Mutational analysis of a minibinder against cereblon

The site on cereblon, here from a flowering plant, poses a mixed chemical problem. Tryptophans and other nonpolar side chains lie among histidines, asparagines, charged residues and exposed backbone, so a binder has to cover hydrophobic surface while finding partners for the polar groups it buries. All structures and binding effects described here are computed, and none has been measured.

Target sequence: MWKQISGAPKIHDLVKNPDILSFYIASRLPLSQTTRQELLEIHGVSYRLQRELQLLERFNIVRCKSCQTVIAKRSDMLVMSSDGPLNAYVNTHGFVSETMTFYDASHVVLNGHPIKEHSWFPGYAWTITNCEVCESHMGWLFTTSKKNLKPKHFWAIRSSQIADDACISS

Starting binder sequence: SEERDREIAKVFFADEAARHLRLLNRQGLSREEKRARVKKKLNRYKKDLFEASDIPLSIIEAALDSAMQKVDRALARQQ

Backbone model:
Amino acid sequence: MWKQISGAPKIHDLVKNPDILSFYIASRLPLSQTTRQELLEIHGVSYRLQRELQLLERFNIVRCKSCQTVIAKRSDMLVMSSDGPLNAYVNTHGFVSETMTFYDASHVVLNGHPIKEHSWFPGYAWTITNCEVCESHMGWLFTTSKKNLKPKHFWAIRSSQIADDACISS
Amino acid sequence: SEERDREIAKVFFADEAARHLRLLNRQGLSREEKRARVKKKLNRYKKDLFEASDIPLSIIEAALDSAMQKVDRALARQQ
């Protein structure tokens, strides 16, 4: 469901240690402090994991804010920055673009050609990416032709364009 | 640079205008309807490009205007 990030436990340790897995999940879900605290206070690893699976299933789908079309899955999130998969970038006009990065996206269309200028990711060109259904600006596709860069492409989806129903209230 | 920003914006708006006009030509719309829809689309794109890049607004607007001049010439040839 999640990707390795800086400081994360190794996958082998997570499989062997359900307590470590459960706390790692609780620390990485984008939850309110209240909800995160409630998870951490659950007695019993099985109960905490079950609640976390319910939350993950609800959080897994990323939808267009305007039309609710499925755009991405949180299970496809990747880390392109040392600060994690959710980052904010500010242009010279003062606009803040908070983005989440993904290996894959669905129901999107590309506008224009890849552009290398002003790229937030060295070696990657960006292409404006819109919702296929409502044409809202969802973010960017980043592509590279450089042999030493991986992945060869990824999507950055604007948090401001993600539907709020990913928020958990249970 | 400013010169590079102008080239990027000019090419980008010209390509988008041409693409949308081709799609609209399939729909039996009047010249005025096609023009209005292309302009509306480019104005939405202007906002997105201003927010998504460091390209100055004046350069973005000039590129949009240039693209609309090309659209006007293309529509005139059809009529």

The minibinder engages the site through helix 1, helix 2 and the loop that follows helix 2. Each mutant is built on, and compared with, the best design so far, called the template. Mutations always refer to the binder.

Mutant 1. In short, Asp48Ser likely leaves binding unchanged. Both side chains lie against target His137 from helix 2, while elsewhere binder Asp5 loses its hydrogen bond to target His118. The carboxylate appears dispensable, but serine offers no net gain and is not kept.

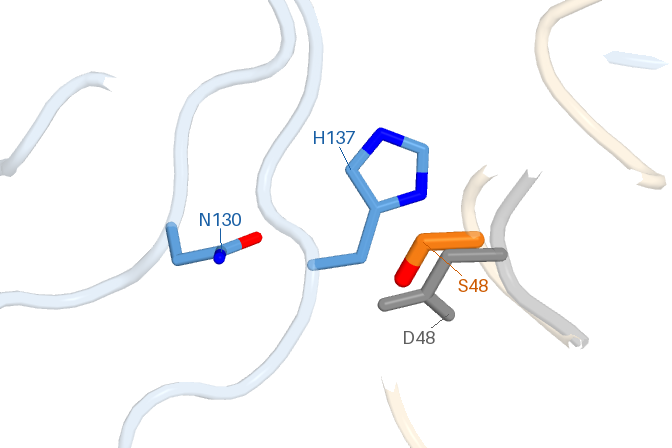
Asp48Ser beside target Asn130 and His137, with the old side chain gray, the new one orange and target residues blue. The close-ups each come from a single predicted structure, whose polar contacts are dashed; only those that persist from model to model count as bonds in the text.

Mutant 2. With Asp54Leu, predicted binding worsens. In the template, this loop aspartate hydrogen-bonds to target His118 and to both the side chain and backbone of Thr92. The mutant cannot be placed reliably on the target, probably because leucine leaves those polar groups unpartnered.

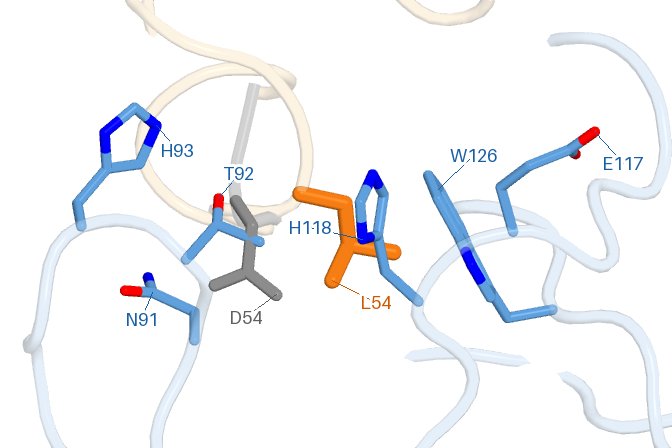
Asp54Leu with target Thr92, His93 and His118.

Mutant 3. Glu51Lys lowers the computed affinity relative to the template. Glu51, on helix 2, rests on target Phe95, forms a salt bridge with Arg158 and hydrogen-bonds through its backbone to Asn91. Lysine yields no dependable complex, plausibly because it brings a positive charge up to the arginine.

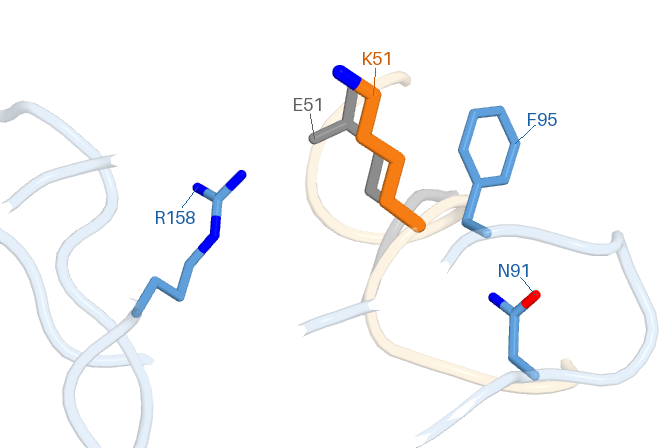
Glu51Lys with target Asn91, Phe95 and Arg158.

Mutant 4. Ser53Glu underperforms the template in the prediction. Ser53, in the loop, sits against target Trp126 and makes a backbone hydrogen bond to Asn91. The mutant's binding mode is uncertain, and a longer, charged side chain may not fit beside the indole ring.

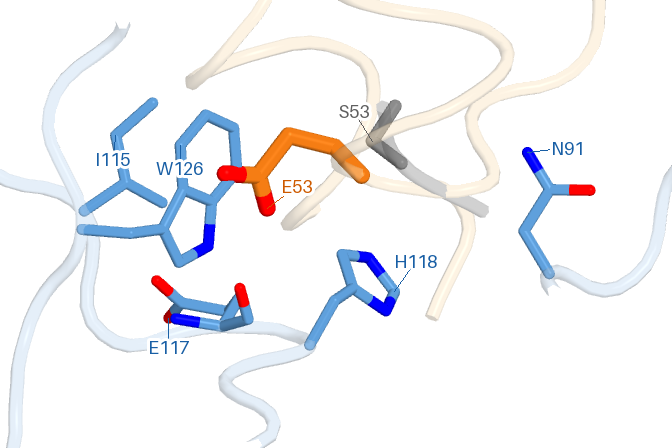
Ser53Glu, overlaid on the template's pose, with target Asn91, His118 and Trp126.

Mutant 5. Predicted affinity decreases following Asp54Gln. Glutamine can form hydrogen bonds, yet like leucine it gives no reliable placement. Polarity alone therefore seems insufficient: target Thr92 and His118 may require the short reach of aspartate, its charge, or both.

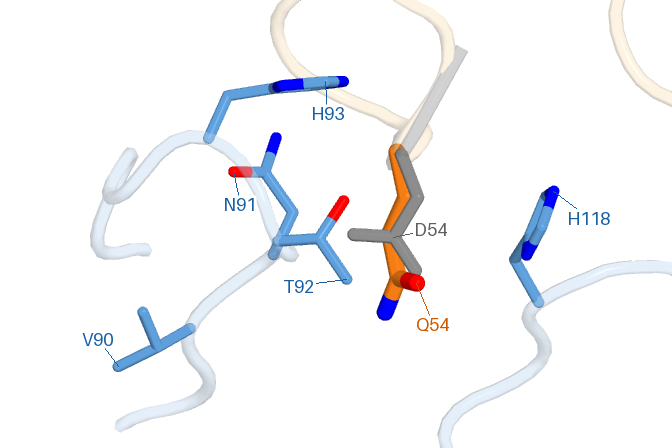
Asp54Gln with target Asn91, Thr92, His93 and His118.

Mutant 6. For Tyr45Phe, Phe50Tyr and Ala52Ser together, all on helix 2, the likely result is much better binding. Residue 45 stays against target Asn111. Tyr50 retains the contact with His93 and the backbone bond to Asn91 but leaves Phe95. Where Ala52 only touched target Trp140, Ser52 hydrogen-bonds to it and also meets Trp126.

The binder's loop gains contacts too: Ser53 makes a backbone bond to target His93, and both Ser53 and Ile55 reach His118. Binder Phe12 loses target Ile128, and binder Arg44 loses its salt bridge to Glu135. This mutant alone cannot apportion credit among the three mutations, and all pass into the new template.

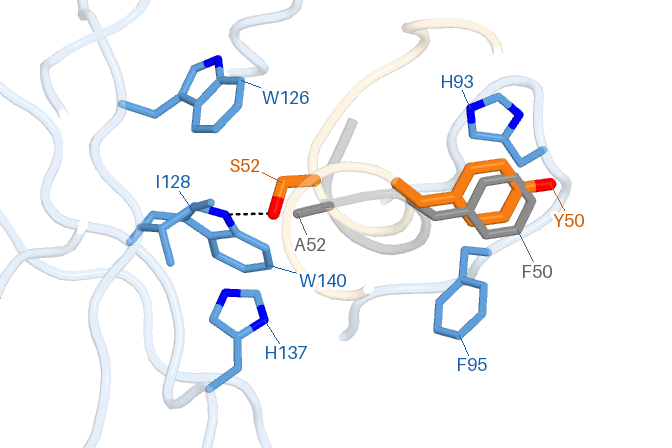
Ala52Ser and Phe50Tyr with target His93, Phe95, Trp126 and Trp140.

Mutant 7. With Asp48Ala, predicted binding improves. Alanine preserves the contacts that aspartate now makes with target Ile128 and His137, and the salt bridge from binder Arg44 to Glu135 returns. Serine was neutral here, albeit in an earlier template, so the benefit may owe more to alanine's nonpolar, helix-favoring character than to removing the charge. This mutant becomes the template.

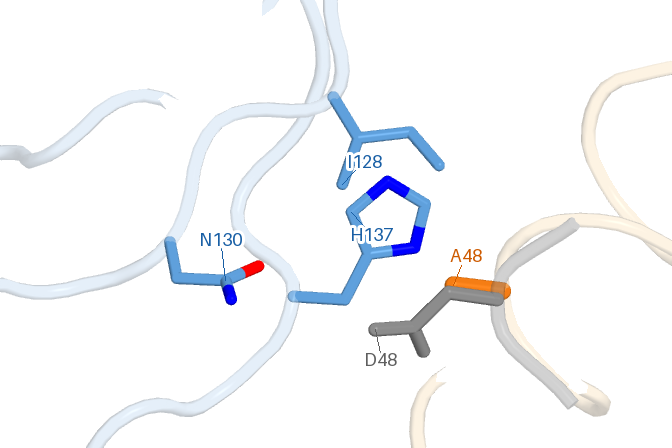
Asp48Ala with target Ile128, Asn130 and His137.

Mutant 8. Phe12Tyr neither raises nor lowers the computed affinity appreciably. On helix 1, tyrosine keeps phenylalanine's packing against target His113 and Ile115, adds Gly112 and hydrogen-bonds to the His113 backbone. The new bond may merely repay the cost of taking a hydroxyl out of water. Phe12 stays.

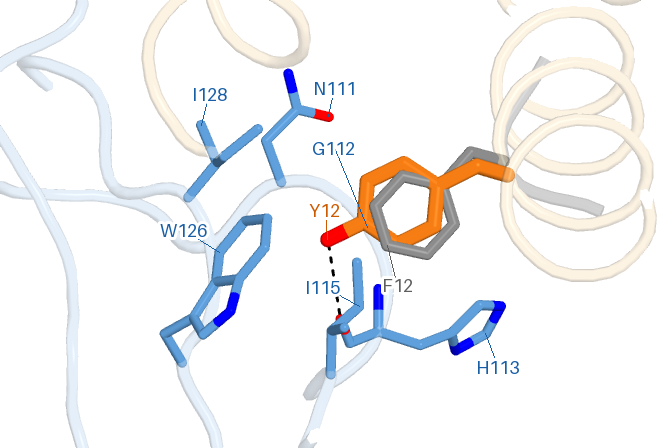
Phe12Tyr with target Gly112, His113 and Ile115.

Mutant 9. The set Ile8Tyr, Glu51Met and Ile55Glu falls far short of the template in predicted binding. In the template, Ile8 of helix 1 lies on target Ile115 and Glu117, Glu51 pairs with Arg158, and Ile55 of the loop rests on His118 with its backbone bonded to His93. No credible complex emerges. Added bulk, a lost polar partner and a new charge are all possible causes and cannot be separated here.

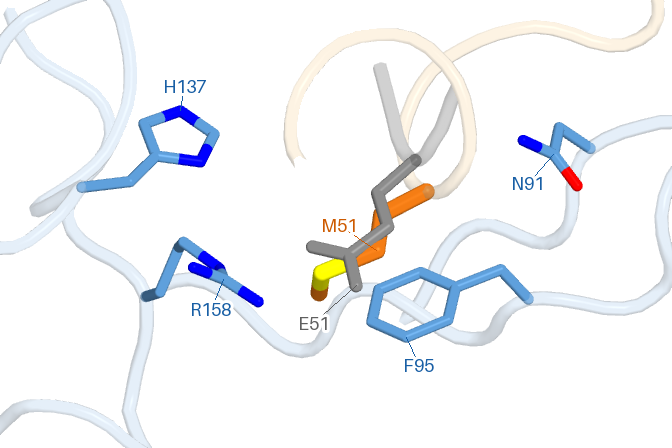
Glu51Met, overlaid on the template's pose, with target Asn91, Phe95 and Arg158.

Mutant 10. Predicted affinity is maintained following Arg19Gln. The arginine, on helix 1, only grazes target Asn111, and glutamine makes no persistent contact with the target. The position appears peripheral, and the template is unchanged.

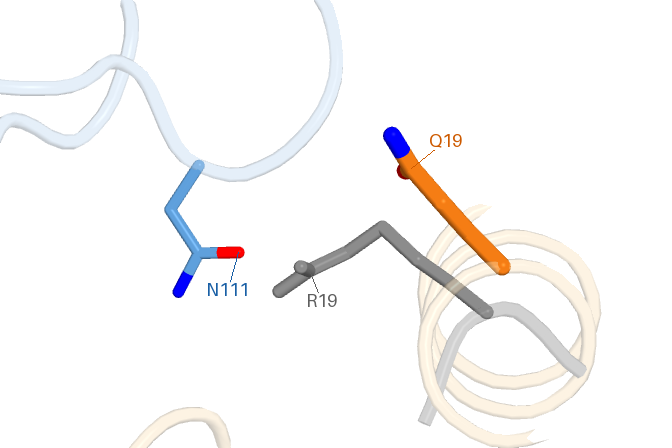
Arg19Gln with target Asn111.

Mutant 11. The reversion Ser52Ala likely makes binding much worse. It removes the hydroxyl that hydrogen-bonds to target Trp140 from a position beside Trp126, and the complex is no longer modelled with confidence. The starting binder could be placed with alanine here, but the present template evidently depends on serine. This suggests that Ala52Ser contributed to the gain in mutant 6.

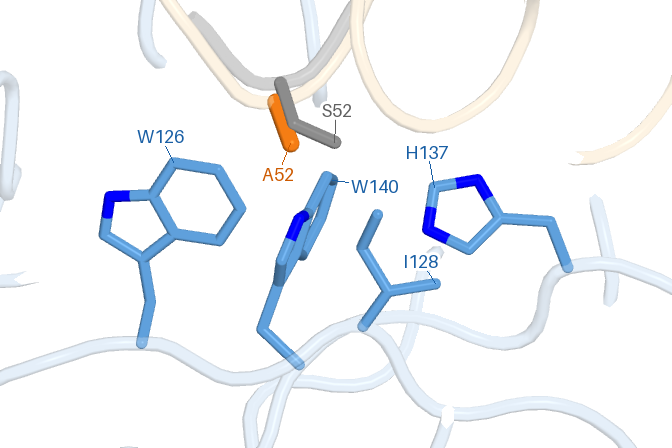
Ser52Ala with target Trp126, Ile128, His137 and Trp140.

Mutant 12. With Ser53Lys, predicted binding worsens sharply. Ser53 now nestles against target His118 and Trp126, with backbone bonds to Asn91 and His93, whereas lysine leaves the binder without a well-defined position. Since glutamate was also unfavorable, size or the burial of any charge is a likelier cause than the sign of the charge.

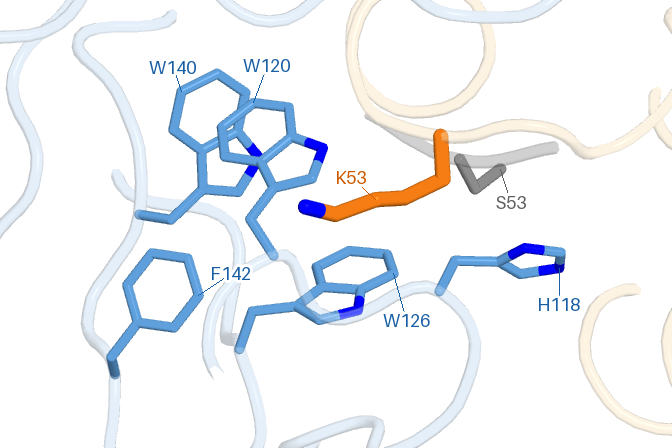
Ser53Lys with target His118, Trp120, Trp126 and Trp140.

Mutant 13. Ser53Thr lowers the computed affinity. Threonine reproduces serine's backbone bonds and its packing on target His118 and Trp126, so the contacts do not explain the decline. Together with the glutamate and lysine results, it suggests a space too tight for even an added methyl group.

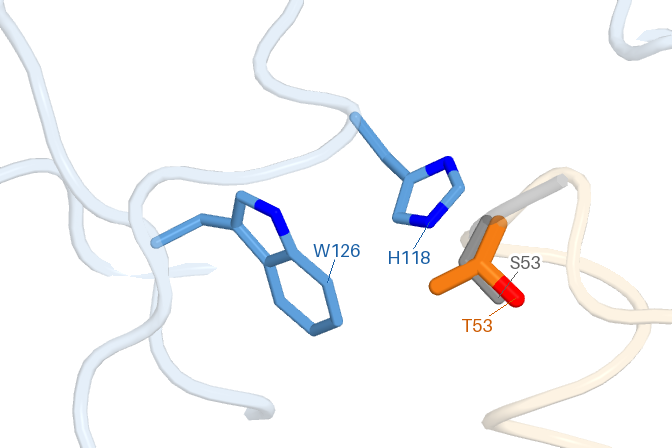
Ser53Thr with target His118 and Trp126.

Mutant 14. Glu51Gln outperforms the template in the prediction. Glutamine keeps the contact with target Phe95 and the backbone bond to Asn91, and replaces the salt bridge to Arg158 with a hydrogen bond. A neutral amide may be cheaper to bury beside Phe95 while still partnering the arginine, which lysine cannot do.

Elsewhere, binder Glu16 gains packing and a hydrogen bond with target Asn111, binder Phe12 moves from His113 and Ile115 to Ile128, and binder Phe45 loses contact with Ile128. These shifts may also contribute. This mutant becomes the template.

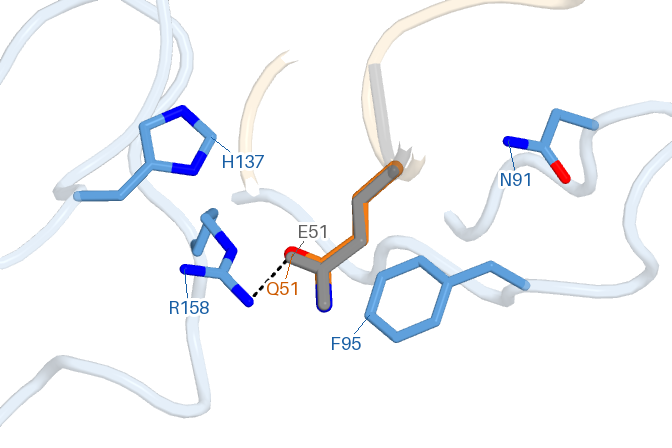
Glu51Gln with target Asn91, Phe95 and Arg158.

Mutant 15. Predicted affinity decreases following Asp15His. Asp15, on helix 1, hydrogen-bonds to target His113, whereas histidine merely lies against it. Ring contact apparently does not compensate for the lost bond.

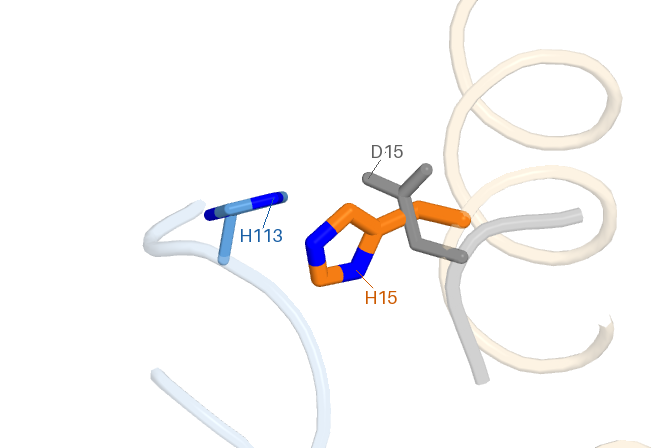
Asp15His with target His113.

Mutant 16. For Glu16Val, the likely result is much worse binding. Glu16 extends from helix 1 to pack against target Asn111 and hydrogen-bond to both that residue and the Gly112 backbone. The mutant has no trustworthy bound arrangement, probably because valine's side chain cannot make those bonds and is also poorly suited to a helix.

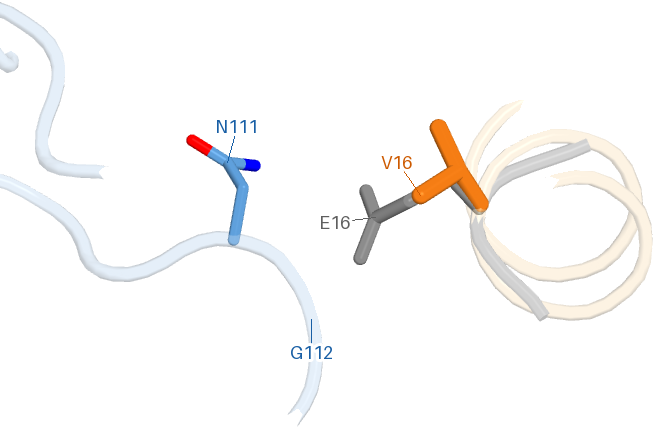
Glu16Val, overlaid on the template's pose, with target Asn111 and Gly112.

Mutant 17. With Ile8Phe, predicted binding worsens markedly. Isoleucine contacts target Ile115 and Glu117, but phenylalanine retains only Ile115. Binder Phe12 shifts from target Ile128 back to His113 and Ile115, binder Glu16 loses its hold on Asn111, and binder Ala48 picks up Ile128. The ring may disturb the seating of helix 1, which would also fit the result for the tyrosine in mutant 9.

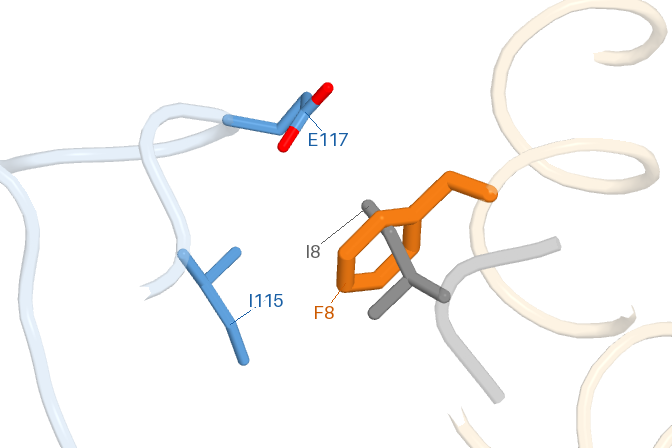
Ile8Phe with target Ile115 and Glu117.

Mutant 18. Leu49Lys greatly lowers the computed affinity. Leu49, on helix 2, lies against target Trp126, and with lysine the prediction settles on no reliable complex. The likely reason is that a charged group is forced into a hydrophobic contact.

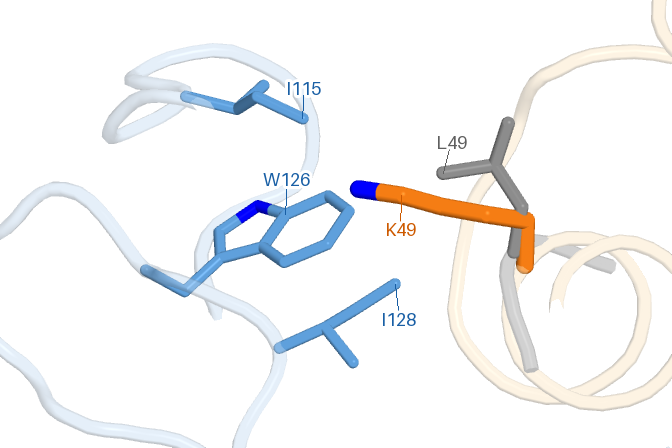
Leu49Lys, overlaid on the template's pose, with target Ile115, Trp126 and Ile128.

The best design overall is mutant 14, which carries Tyr45Phe, Asp48Ala, Phe50Tyr, Glu51Gln and Ala52Ser. Its interface is modelled with confidence, and it is predicted to bind far better than the starting binder.

Final binder sequence: SEERDREIAKVFFADEAARHLRLLNRQGLSREEKRARVKKKLNRFKKALYQSSDIPLSIIEAALDSAMQKVDRALARQQ

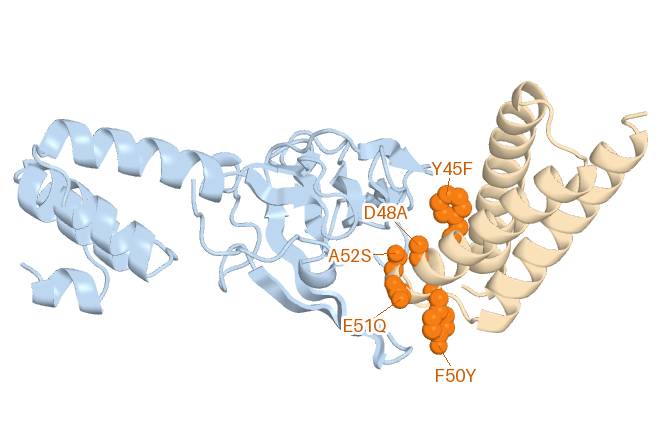
The final complex, with the target pale blue, the binder pale orange and side chains that differ from the start as orange spheres.

The predictions favor a close fit of binder residues 48 to 55 around the target's tryptophans and histidines. They favor alanine at 48 beside His137, leucine at 49 on Trp126, and a neutral amide at 51 between Phe95 and Arg158. Serine is preferred at 52, where it bonds to Trp140, and at 53, where room seems scarce. Aspartate at 54 serves Thr92 and His118, while the binder's backbone along this stretch bonds to Asn91 and His93. The aromatic residues at 45 and 50 and the salt bridges from Lys41 and Arg44 to target Glu135 are retained but not tested individually.

On helix 1, the predictions favor isoleucine at 8 against target Ile115, phenylalanine or tyrosine at 12, and carboxylates at 15 and 16 to hydrogen-bond with His113, Asn111 and Gly112, while position 19 appears tolerant. They disfavor an aromatic ring at 8, lysine at 49 or 51, anything larger than serine at 53, and removal of the hydrogen-bonding groups at 15, 16, 52 and 54.